# Sixteen Questions for an Antibody Against a DUF2087 Domain-Containing Protein

The target is a DUF2087 domain-containing protein from Clavibacter nebraskensis.

Target sequence: MEADGTASATDDVFRAILAQQPATPRAQGVERFLRDGRIAQWPAGPADLDALLRHVVTQVLEPDEVLDEKALTERLLRLTDDHALLRRHLVDAGLVLRTRSGSEYARAATEPA

Starting antibody Fv, heavy chain (HC) and light chain (LC), each numbered sequentially: VH: EVQLVESGGGLVKPGGSLKLSCTASGFTFSTAGMSWVRQTPEKRLEWVAFINKDGDKIYYPDTVKGRFTISRDNAENTLYLQMSSLKSEDTAIYYCARKQGLVLYYWGLGTTLTVSS VL: DIQMTQSPSSLSASLGGRVTITCKASQDVNKLLAWYQHKPGKGPRLLIHYTSRLAPGIPSRFSGSGSGRDYSFSISNLEPEDVATYYCLQFSDGYSFGAGTKLELK

Backbone model:
């Protein structure tokens, strides 16, 4: 293949440039939605949203912990100014359980420590 | 390994009093809400008391309210149930249970209270 | 108070078979429902929480489903160690247990 030897060399140069940029390798995980540990961009797709929410729940609740709504809100405010939206997403995704009165919030138990 | 060991059960006359203890090990007791649950002779399970980790939220069903007092000593890893004005319908096996998240996940083997004339 | 109606009160089934137990809540419990196994001389053992999530170490032959007020629990491939009494628990508003189902093998 004589025709594409030049194109192959060009692709290698682009890969090297992208590998040197510090933000590019990390943009593929949930961290592309975070800035300084806060939610900067809400994912558009449901798979990306689920991944972000699974990360978030580990940041705001310990596996055995039970919080009232005020205490949970204080934790959520570390990650976003829209704590009500984040709380609703976590509950809707089944990652956080809430009693009927809203008196208790906890992680959905997945595995013991 | 999580372990919960109840003690203090026995035979008591109606109107009497008794205090149950539950000693916890294998976890950080001070981080967990705790409950007492009893199994009646008819094999029904009935929740009888809850206390949160700090002891500032305590709940009872109407059947025992005013007669039973749940308490905890986090320094001694011990849960208590003080029972007074005991009735024959309080006869049961009493279990100590650790709340994990919203469910009662770890249970002891129970201690038996018999209230009989 | 939320009342739980558990059916049936007793079951007899063959080794390797399948059984299903139901609980109906007097009010919507929003999937905040657990299933326990209880054997004499032991404490109750959590099998399933949040309707369908297996507790750690519980084999997949145990399963749960449901929503709203209506919940089901099944055991497939019955083994001798499954002889026990089974209880549902709602934890949406306080704790209420079903009356229990005693399972025996034929």
């Amino acid at each position: 293949m004589e025709a594409d030897g030049t194109a192959s060399a060009t692709d290698d140069v682009f890969r090297a440039i992208l590998a040197q940029q510090p933000a590019t390798p990390r943009a593929q995980g949930v961290e592309r939605f975070l800035r300084d540990g806060r939610i900067a961009q809400w994912p558009a797709g449901p798979a990306d949203l689920d991944a972000l929410l699974r990360h978030v729940v580990t940041q705001v609740l310990e596996p055995d912990e039970v919080l009232d709504e005020k205490a949970l809100t204080e934790r959520l405010l570390r990650l976003t100014d829209d704590h009500a939206l984040l709380r609703r997403h976590l509950v809707d995704a089944g990652l956080v359980l809430r009693t009927r009165s809203g008196s208790e919030y906890a992680r959905a138990a997945t595995e013991p420590a | 390994e999580v372990q919960l060991v109840e003690s203090g059960g026995g035979l008591v006359k109606p109107g009497g009093s008794l205090k149950l203890s539950c000693t916890a090990s294998g976890f950080t007791f001070s981080t967990a809400g705790m409950s007492w649950v009893r199994q009646t002779p008819e094999k029904r399970l009935e929740w009888v008391a809850f206390i949160n980790k700090d002891g500032d939220k305590i709940y009872y069903p109407d059947t025992v309210k005013g007669r039973f007092t749940i308490s905890r000593d986090n320094a001694e890893n011990t849960l208590y149930l003080q029972m007074s004005s005991l009735k024959s319908e309080d006869t049961a096996i009493y279990y100590c249970a650790r709340k994990q998240g919203l469910v009662l996940y770890y249970w002891g083997l129970g201690t038996t209270l018999t209230v009989s004339s | 108070d939320i009342q739980m109606t558990q059916s049936p009160s007793s079951l007899s089934a063959s080794l390797g078979g399948r059984v299903t137990i139901t609980c109906k809540a007097s009010q919507d419990v929003n999937k905040l429902l657990a299933w326990y196994q209880h054997k004499p001389g032991k404490g109750p053992r959590l099998l399933i929480h949040y309707t369908s999530r297996l507790a750690p170490g519980i084999p997949s032959r145990f399963s749960g489903s449901g929503s709203g007020r209506d919940y089901s629990f099944s055991i497939s491939n019955l083994e001798p160690e499954d002889v026990a009494t089974y209880y549902c628990l709602q934890f949406s508003d306080g704790y209420s247990f079903g009356a229990g189902t005693k399972l025996e093998l034929k």

Every structure and every verdict below is computed, a forecast of interface quality that no experiment has tested.

## Step 1: HC Gln100Tyr, LC Asp93Asn and LC Gly94Lys

HC Gln100 sits in CDR-H3, while LC Asp93 and LC Gly94 are neighbors in CDR-L3. What happens when they become Tyr, Asn and Lys together?

Prediction: the trio is predicted to be beneficial, and it becomes the baseline. HC Gln100 packs only against target Asp64. HC Tyr100 keeps that contact, adds target Thr110, Glu111 and Pro112, and its side chain hydrogen-bonds to the backbone of Glu111. In CDR-L3, neither original residue has a steady contact; LC Asn93 comes lightly near target Arg100 and Ser101, and the backbone of LC Lys94 hydrogen-bonds to Ser101. One cost is the salt bridge between HC Arg98 and target Asp64, which is lost. A likely reason for the gain is that Tyr offers both an aromatic ring and a hydroxyl, but the three edits cannot be credited separately.

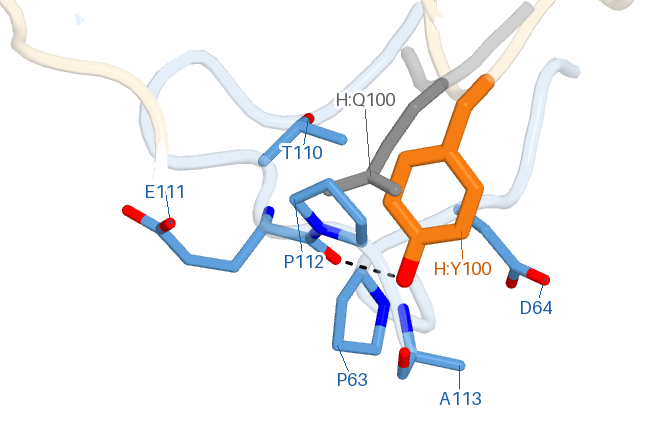
HC Gln100Tyr with target residues Pro63, Asp64, Thr110, Glu111, Pro112 and Ala113; the old side chain is gray, the new one orange and the target blue. Dashes in these pictures mark polar contacts in a single prediction; the text counts only contacts that most of the models share.

## Step 2: LC Phe91Tyr

LC Phe91 is also in CDR-L3. Does adding a hydroxyl to its ring, by making it Tyr, change anything?

Prediction: neutral, so the baseline stays as it is. Phe91 only grazes target Thr99, and Tyr91 does the same. The two side chains are similar in size and both aromatic, and the extra hydroxyl finds no modelled partner on the target, which probably explains the flat result.

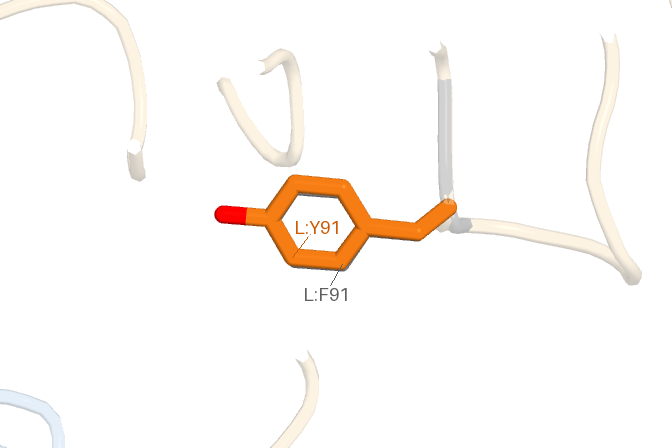
LC Phe91Tyr, with the old binder laid onto the new pose; no target residue is close enough to be drawn.

## Step 3: HC Tyr100Ile

Return to HC position 100 in CDR-H3. Could a branched aliphatic side chain do the work of Tyr there?

Prediction: this edit is predicted to be deleterious, and the baseline keeps Tyr. Ile100 still packs on target Asp64 but loses Thr110, Glu111 and Pro112, along with the hydrogen bond to the backbone of Glu111. Nearby, HC Tyr106 also loses its packing on Pro112. The plain inference is that Ile has neither the ring nor the hydroxyl that Tyr brings to this patch.

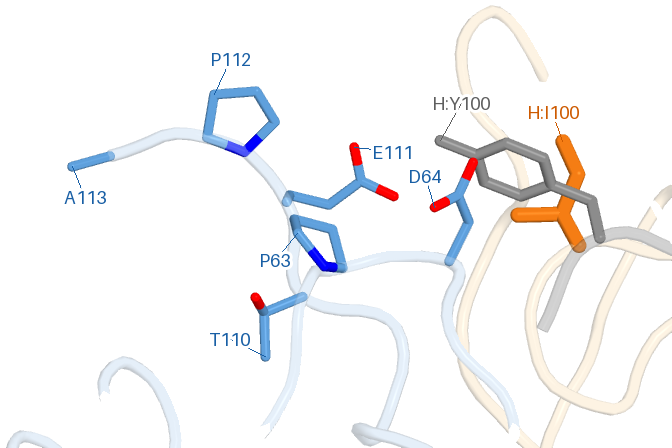
HC Tyr100Ile with target residues Pro63, Asp64, Thr110, Glu111, Pro112 and Ala113.

## Step 4: LC Phe91Ser

LC Phe91 in CDR-L3 has already been tried as Tyr. What if it becomes the much smaller, polar Ser?

Prediction: a predicted loss; Phe91 stays in the baseline. The contacts do not explain it. Ser91 grazes target Thr99 just as Phe91 does, and some contacts are even gained: HC Leu102 packs on target Arg98, and the side chain of LC Asn30 hydrogen-bonds to that residue's backbone. LC Ser92 trades its backbone-to-backbone pairing with target Arg100 for a hydrogen bond from its side chain to the same backbone. Since Tyr is tolerated here and Ser is not, a large aromatic side chain may matter more to the loop itself than to the target.

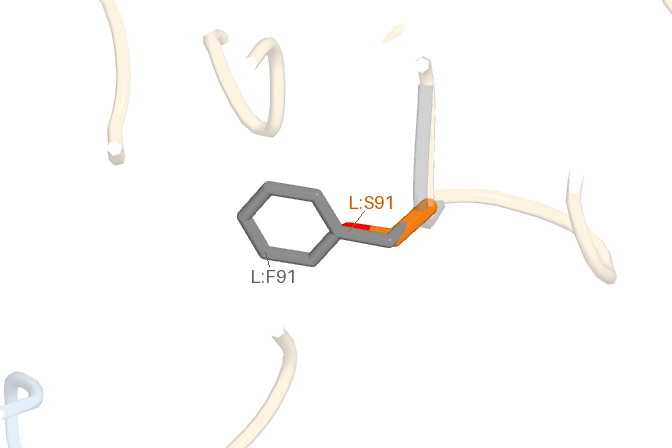
LC Phe91Ser, with the old binder laid onto the new pose; no target residue is close enough to be drawn.

## Step 5: HC Arg98Ile and LC Ser92Leu

HC Arg98 lies in CDR-H3 and LC Ser92 in CDR-L3. How does the design respond when both become aliphatic?

Prediction: strongly deleterious, and neither edit is kept. In the baseline, HC Arg98 lies lightly against target Asp64, and LC Ser92 pairs backbone to backbone with target Arg100. With the edits, the model cannot place the binder reliably, so no new contacts can be read. Ile98 removes a positive charge near an acidic residue, which may contribute, though the pair leaves the blame undivided.

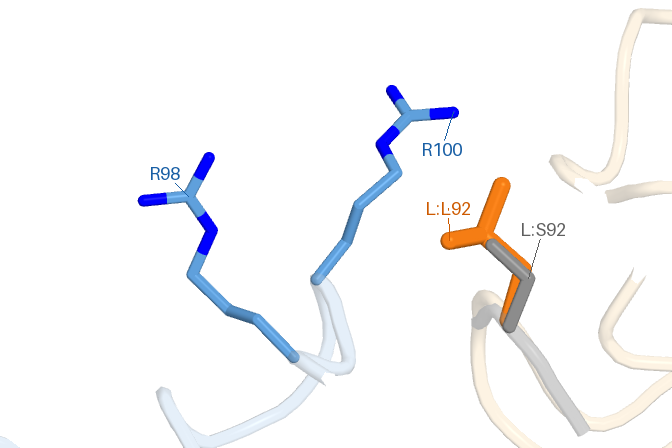
LC Ser92Leu with target residues Arg98 and Arg100, the variant laid onto the earlier design's pose.

## Step 6: HC Val103Ile and LC Val29Ile

HC Val103 is in CDR-H3 and LC Val29 in CDR-L1. Each edit makes an aliphatic side chain slightly larger. Does so small a change register?

Prediction: a predicted gain, and both Ile residues join the baseline. Neither position has a steady target contact before or after, so the interface offers no explanation. Slightly fuller packing within the antibody is possible, but nothing in the contacts shows it, and the two edits were not separated.

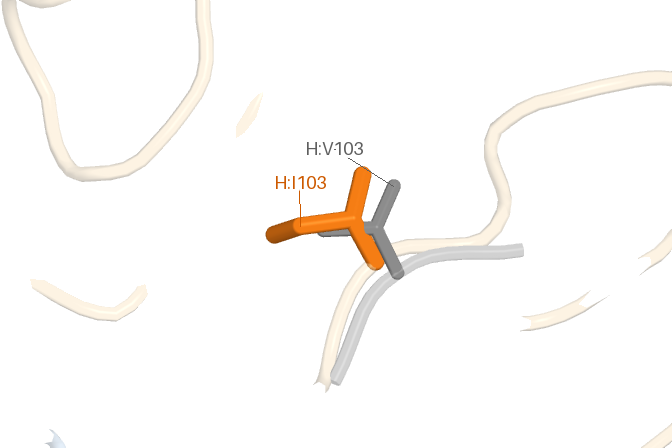
HC Val103Ile; no target residue is close enough to be drawn.

## Step 7: HC Leu102Arg and HC Tyr105Leu

Both residues are in CDR-H3. What follows from putting a charged side chain at 102 and an aliphatic one at 105?

Prediction: a large predicted loss, and the baseline is unchanged. There, HC Leu102 packs on target Val66, Leu97, Thr99 and Ala106, while HC Tyr105 packs on target Pro112. The edited binder has no dependable placement. Arg is a poor match for so nonpolar a group of neighbors, a reasonable suspicion that the paired edit cannot confirm.

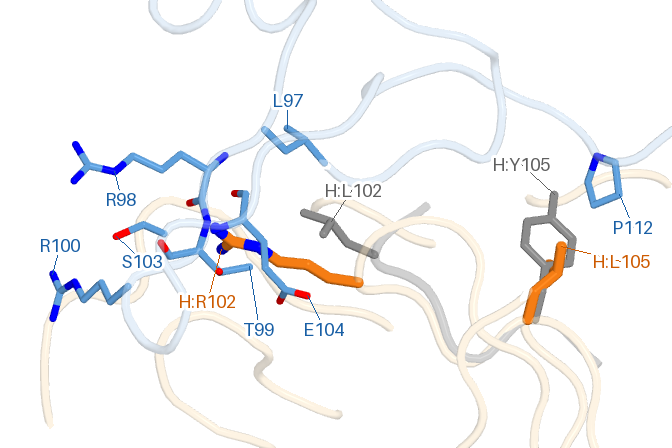
HC Leu102Arg and HC Tyr105Leu with target residues Leu97, Arg98, Thr99, Arg100, Ser103, Glu104 and Pro112, the variant laid onto the earlier design's pose.

## Step 8: HC Tyr100Leu, LC Arg53Val and LC Asn93Gln

These edits fall in CDR-H3, CDR-L2 and CDR-L3. Can the interface absorb all three?

Prediction: the combination is predicted to be strongly deleterious and is dropped. In the baseline, HC Tyr100 now reaches target Pro63 as well as Asp64, Thr110, Glu111 and Pro112; Leu100 keeps only Asp64 and loses the hydrogen bond to the backbone of Glu111. LC Arg53 packs on target Ala108 and its side chain hydrogen-bonds to that residue's backbone, whereas Val53 just brushes Ala109. LC Asn93 packs on target Ser101, but Gln93 has only a faint contact with Arg100. HC Tyr105 and HC Tyr106 both come away from Pro112. Leu and Val cannot make side-chain hydrogen bonds, which probably accounts for part of the loss.

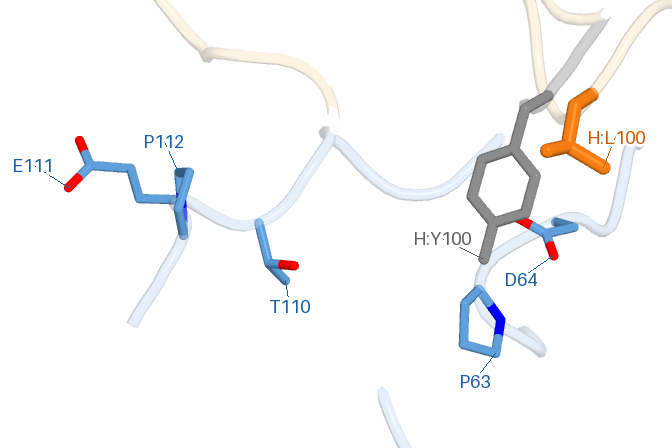
HC Tyr100Leu with target residues Pro63, Asp64, Thr110, Glu111 and Pro112.

## Step 9: HC Gly101Asp, HC Tyr106Pro and LC Arg53Ser

Two edits are in CDR-H3 and one in CDR-L2. What does the design make of an added acid, a Pro and a shortened Arg?

Prediction: strongly deleterious; the baseline stands. HC Gly101 lightly touches target Asp64, Val66 and Ala106, HC Tyr106 packs on Pro112, and LC Arg53 holds Ala108 by packing and a hydrogen bond to its backbone. None of the replacements is placed with confidence. An Asp at 101 would bring negative charge close to target Asp64, a plausible source of repulsion, but the edits are not told apart.

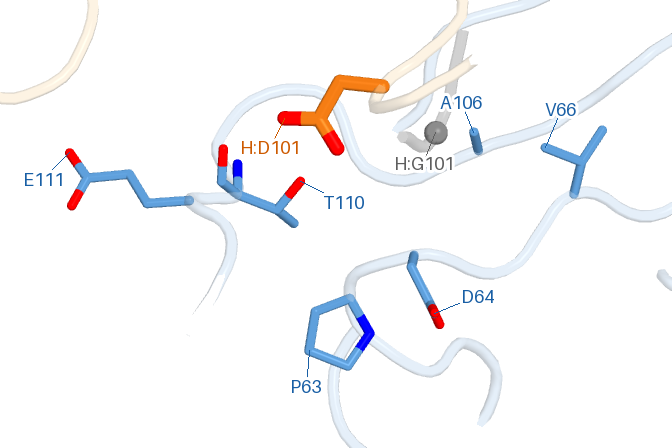
HC Gly101Asp with target residues Pro63, Asp64, Val66, Ala106, Thr110 and Glu111, the variant laid onto the earlier design's pose.

## Step 10: HC Tyr100His

His is aromatic and polar, like Tyr, but smaller. Is that enough at position 100 of CDR-H3?

Prediction: this single edit is predicted to be deleterious, and Tyr100 remains. His100 packs on target Asp64 alone, without Pro63, Thr110, Glu111, Pro112 or the hydrogen bond to the backbone of Glu111. On the other chain, LC Arg53 loses both its packing and its hydrogen bond at Ala108. Apparently aromaticity is not sufficient, and the size and hydroxyl of Tyr may count too.

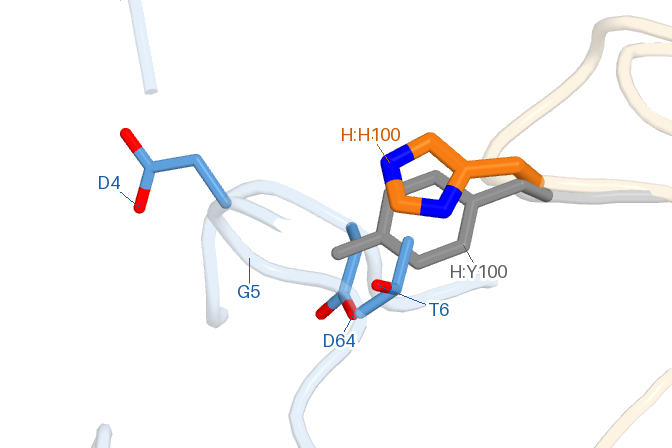
HC Tyr100His with target residues Asp4, Gly5, Thr6 and Asp64, the old binder laid onto the new pose.

## Step 11: LC Leu32Phe and LC Arg53Lys

LC Leu32 is in CDR-L1 and LC Arg53 in CDR-L2. One edit adds a ring; the other keeps a positive charge. What is the net effect?

Prediction: a large predicted loss, leaving the baseline alone. LC Leu32 packs on target Leu97, and Phe32 adds Arg98 and Thr99, so that position gains contacts. LC Lys53 packs on Ala109 but gives up the packing and hydrogen bond at Ala108, and the backbone of LC Lys94 no longer hydrogen-bonds to Ser101. Phe is bulkier than Leu and may disturb its surroundings, but the contacts do not settle which edit does the harm.

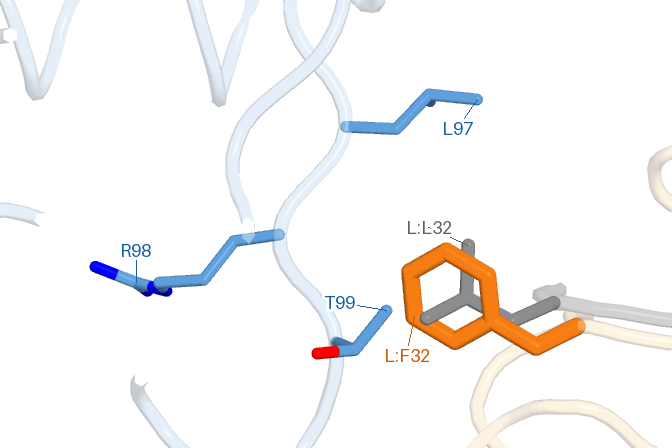
LC Leu32Phe with target residues Leu97, Arg98 and Thr99.

## Step 12: HC Tyr106Val and LC His49Trp

HC Tyr106 is in CDR-H3, and LC His49 is a framework residue. Does moving aromatic bulk from one chain to the other pay?

Prediction: the pair is predicted to be deleterious and is not carried forward. Val106 loses the packing of HC Tyr106 on target Pro112. Trp49, by contrast, turns a slight touch on Ala108 into packing on Leu97, Ala108, Ala109 and Thr110. Meanwhile LC Pro56 leaves Glu111, and LC Lys94 loses its backbone hydrogen bond to Ser101. The large Trp may gain its contacts at its neighbors' expense.

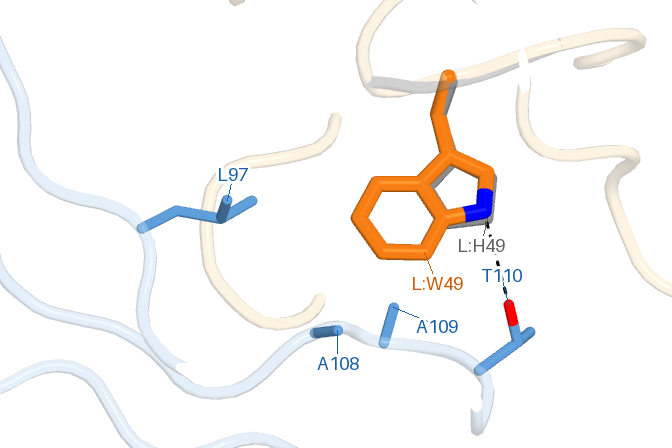
LC His49Trp with target residues Leu97, Ala108, Ala109 and Thr110.

## Step 13: HC Thr31Gln, HC Arg98Val and LC Asp28Gly

These residues belong to CDR-H1, CDR-H3 and CDR-L1. What comes of changing all three?

Prediction: strongly deleterious, with the baseline retained. HC Thr31 and HC Arg98 both lie lightly against target Asp64, and the backbone of LC Asp28 hydrogen-bonds to target Arg100. The edited design cannot be positioned reliably. As with Ile, Val at 98 removes a positive charge near Asp64, a possible but unisolated cause.

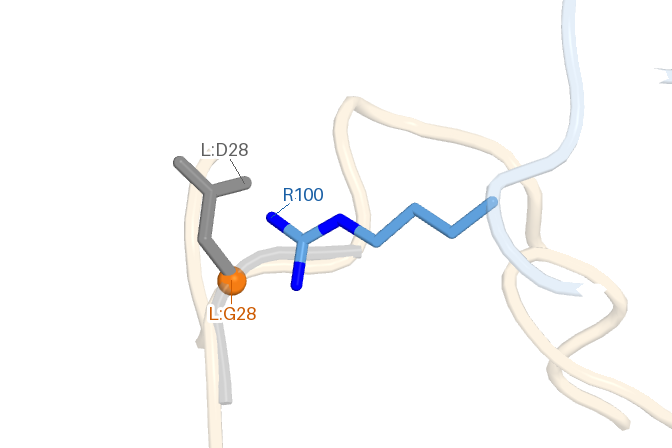
LC Asp28Gly with target residue Arg100, the variant laid onto the earlier design's pose.

## Step 14: HC Leu102Phe, HC Tyr105Arg and LC Asp28Ser

Two CDR-H3 edits join one in CDR-L1. Can a larger nonpolar residue at 102 and a new charge at 105 help?

Prediction: a large predicted loss; none of the three is kept. Phe102 retains target Val66, Leu97, Thr99 and Ala106 and adds the target's Glu104 and Tyr105. HC Arg105 gives up packing on Pro112 for a salt bridge with Glu111, and LC Ser28 keeps the backbone hydrogen bond to Arg100. Yet HC Lys99 loses its salt bridge with Glu104, and LC Arg53 loses Ala108. Perhaps the bulk of Phe102 costs more than its contacts return, but this remains a guess.

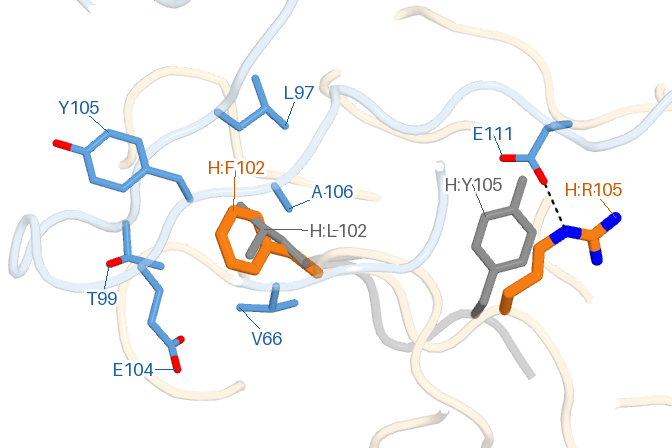
HC Leu102Phe and HC Tyr105Arg with target residues Val66, Leu97, Thr99, Glu104, Tyr105, Ala106 and Glu111.

## Step 15: HC Tyr100Phe, LC Asp28Asn and LC Ser92Gly

Phe differs from Tyr only by the missing hydroxyl. What happens when that edit in CDR-H3 arrives with changes in CDR-L1 and CDR-L3?

Prediction: strongly deleterious, so the baseline is untouched. The binder shifts on the target. Phe100 packs only on Asp64, LC Asn28 lacks the backbone hydrogen bond to Arg100, and LC Gly92 keeps its backbone pairing with Arg100 but not with Ser101. HC Leu102 loses Val66, and LC Arg53 loses Ala108. The missing hydroxyl at 100 fits the pattern, though it is only one of three edits.

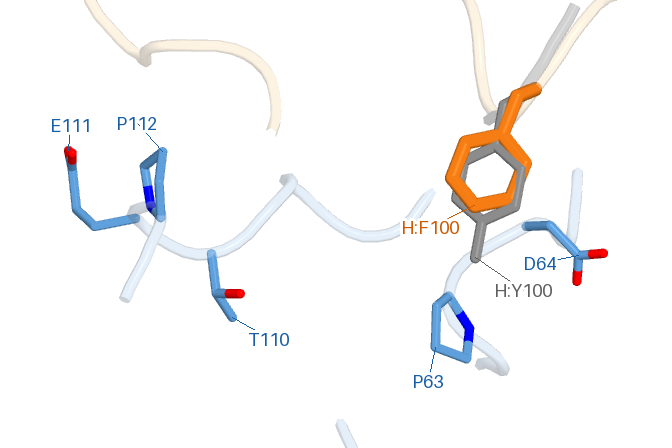
HC Tyr100Phe with target residues Pro63, Asp64, Thr110, Glu111 and Pro112.

## Step 16: HC Lys99Arg

HC Lys99 is in CDR-H3. Does it matter which positively charged residue sits there?

Prediction: Arg is predicted to be beneficial, and it enters the baseline. The salt bridge with target Glu104 is present both before and after. Around it, HC Lys57 exchanges a salt bridge with Asp68 for a side-chain hydrogen bond to the backbone of Gly102, the backbone of HC Gly101 gains a hydrogen bond to Asp64, and LC Tyr50 adds packing on Ala108. LC Arg53 loses its hydrogen bond to the backbone of Ala108. Arg keeps the charge and is larger, with more hydrogen-bonding groups, which may suit this acidic spot better.

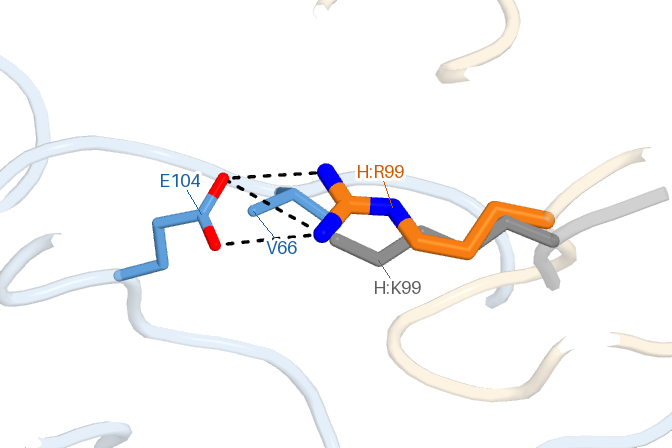
HC Lys99Arg with target residues Val66 and Glu104.

## The overall best design

The last baseline is the overall best, with a large predicted gain over the start. It carries HC Lys99Arg, Gln100Tyr and Val103Ile, and LC Val29Ile, Asp93Asn and Gly94Lys. Its modelled interface earns only moderate confidence.

Overall best design, HC and LC: VH: EVQLVESGGGLVKPGGSLKLSCTASGFTFSTAGMSWVRQTPEKRLEWVAFINKDGDKIYYPDTVKGRFTISRDNAENTLYLQMSSLKSEDTAIYYCARRYGLILYYWGLGTTLTVSS VL: DIQMTQSPSSLSASLGGRVTITCKASQDINKLLAWYQHKPGKGPRLLIHYTSRLAPGIPSRFSGSGSGRDYSFSISNLEPEDVATYYCLQFSNKYSFGAGTKLELK

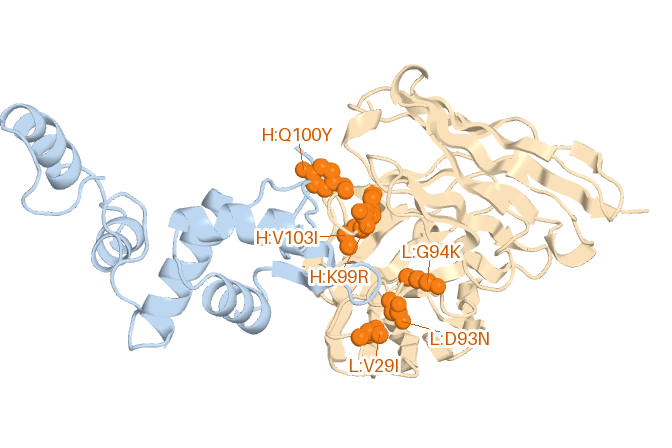
The whole final complex, with the target pale blue, the binder pale orange and the side chains that differ from the start shown as orange spheres.

## What this target wants from a binder

The predictions favor a CDR-H3 that does most of the work. At HC 100 they favor Tyr, which covers target Pro63, Asp64, Thr110, Glu111 and Pro112 and hydrogen-bonds to the backbone of Glu111. Ile and His each fare worse alone, Leu and Phe fare much worse in company, and all four keep only the Asp64 contact.

Positive charge suits the acidic residues beside this loop. HC Arg99 is favored over Lys opposite Glu104. HC Arg98 forms a salt bridge with Asp64 in the final model, and both aliphatic replacements sit in strongly deleterious combinations, so keeping Arg is the cautious choice. HC Leu102 suits the mostly nonpolar surface of Val66, Leu97, Thr99 and Ala106; designs with Arg or Phe there do badly, again alongside other edits. HC Tyr105 and Tyr106 pack on Pro112, and no design that replaces either one improves.

On the light chain, the backbone of LC Ser92 pairs with target Arg100 and Ser101, and LC Lys94 adds a backbone hydrogen bond to Ser101. LC 91 accepts Phe or Tyr but not Ser. LC Arg53 is best left alone: Val, Ser and Lys all appear in strongly deleterious sets, though none was tested by itself. The evidence on LC Asp28 is equally entangled.

What to avoid, on these predictions, is losing the Tyr at HC 100, removing charge at HC 98, or adding bulk merely to collect contacts. Phe at LC 32, Trp at LC 49 and Phe at HC 102 all touch more of the target, yet each belongs to a design predicted to be worse. The paired Ile edits at HC 103 and LC 29 teach the converse: a predicted gain can come with no new target contact at either position.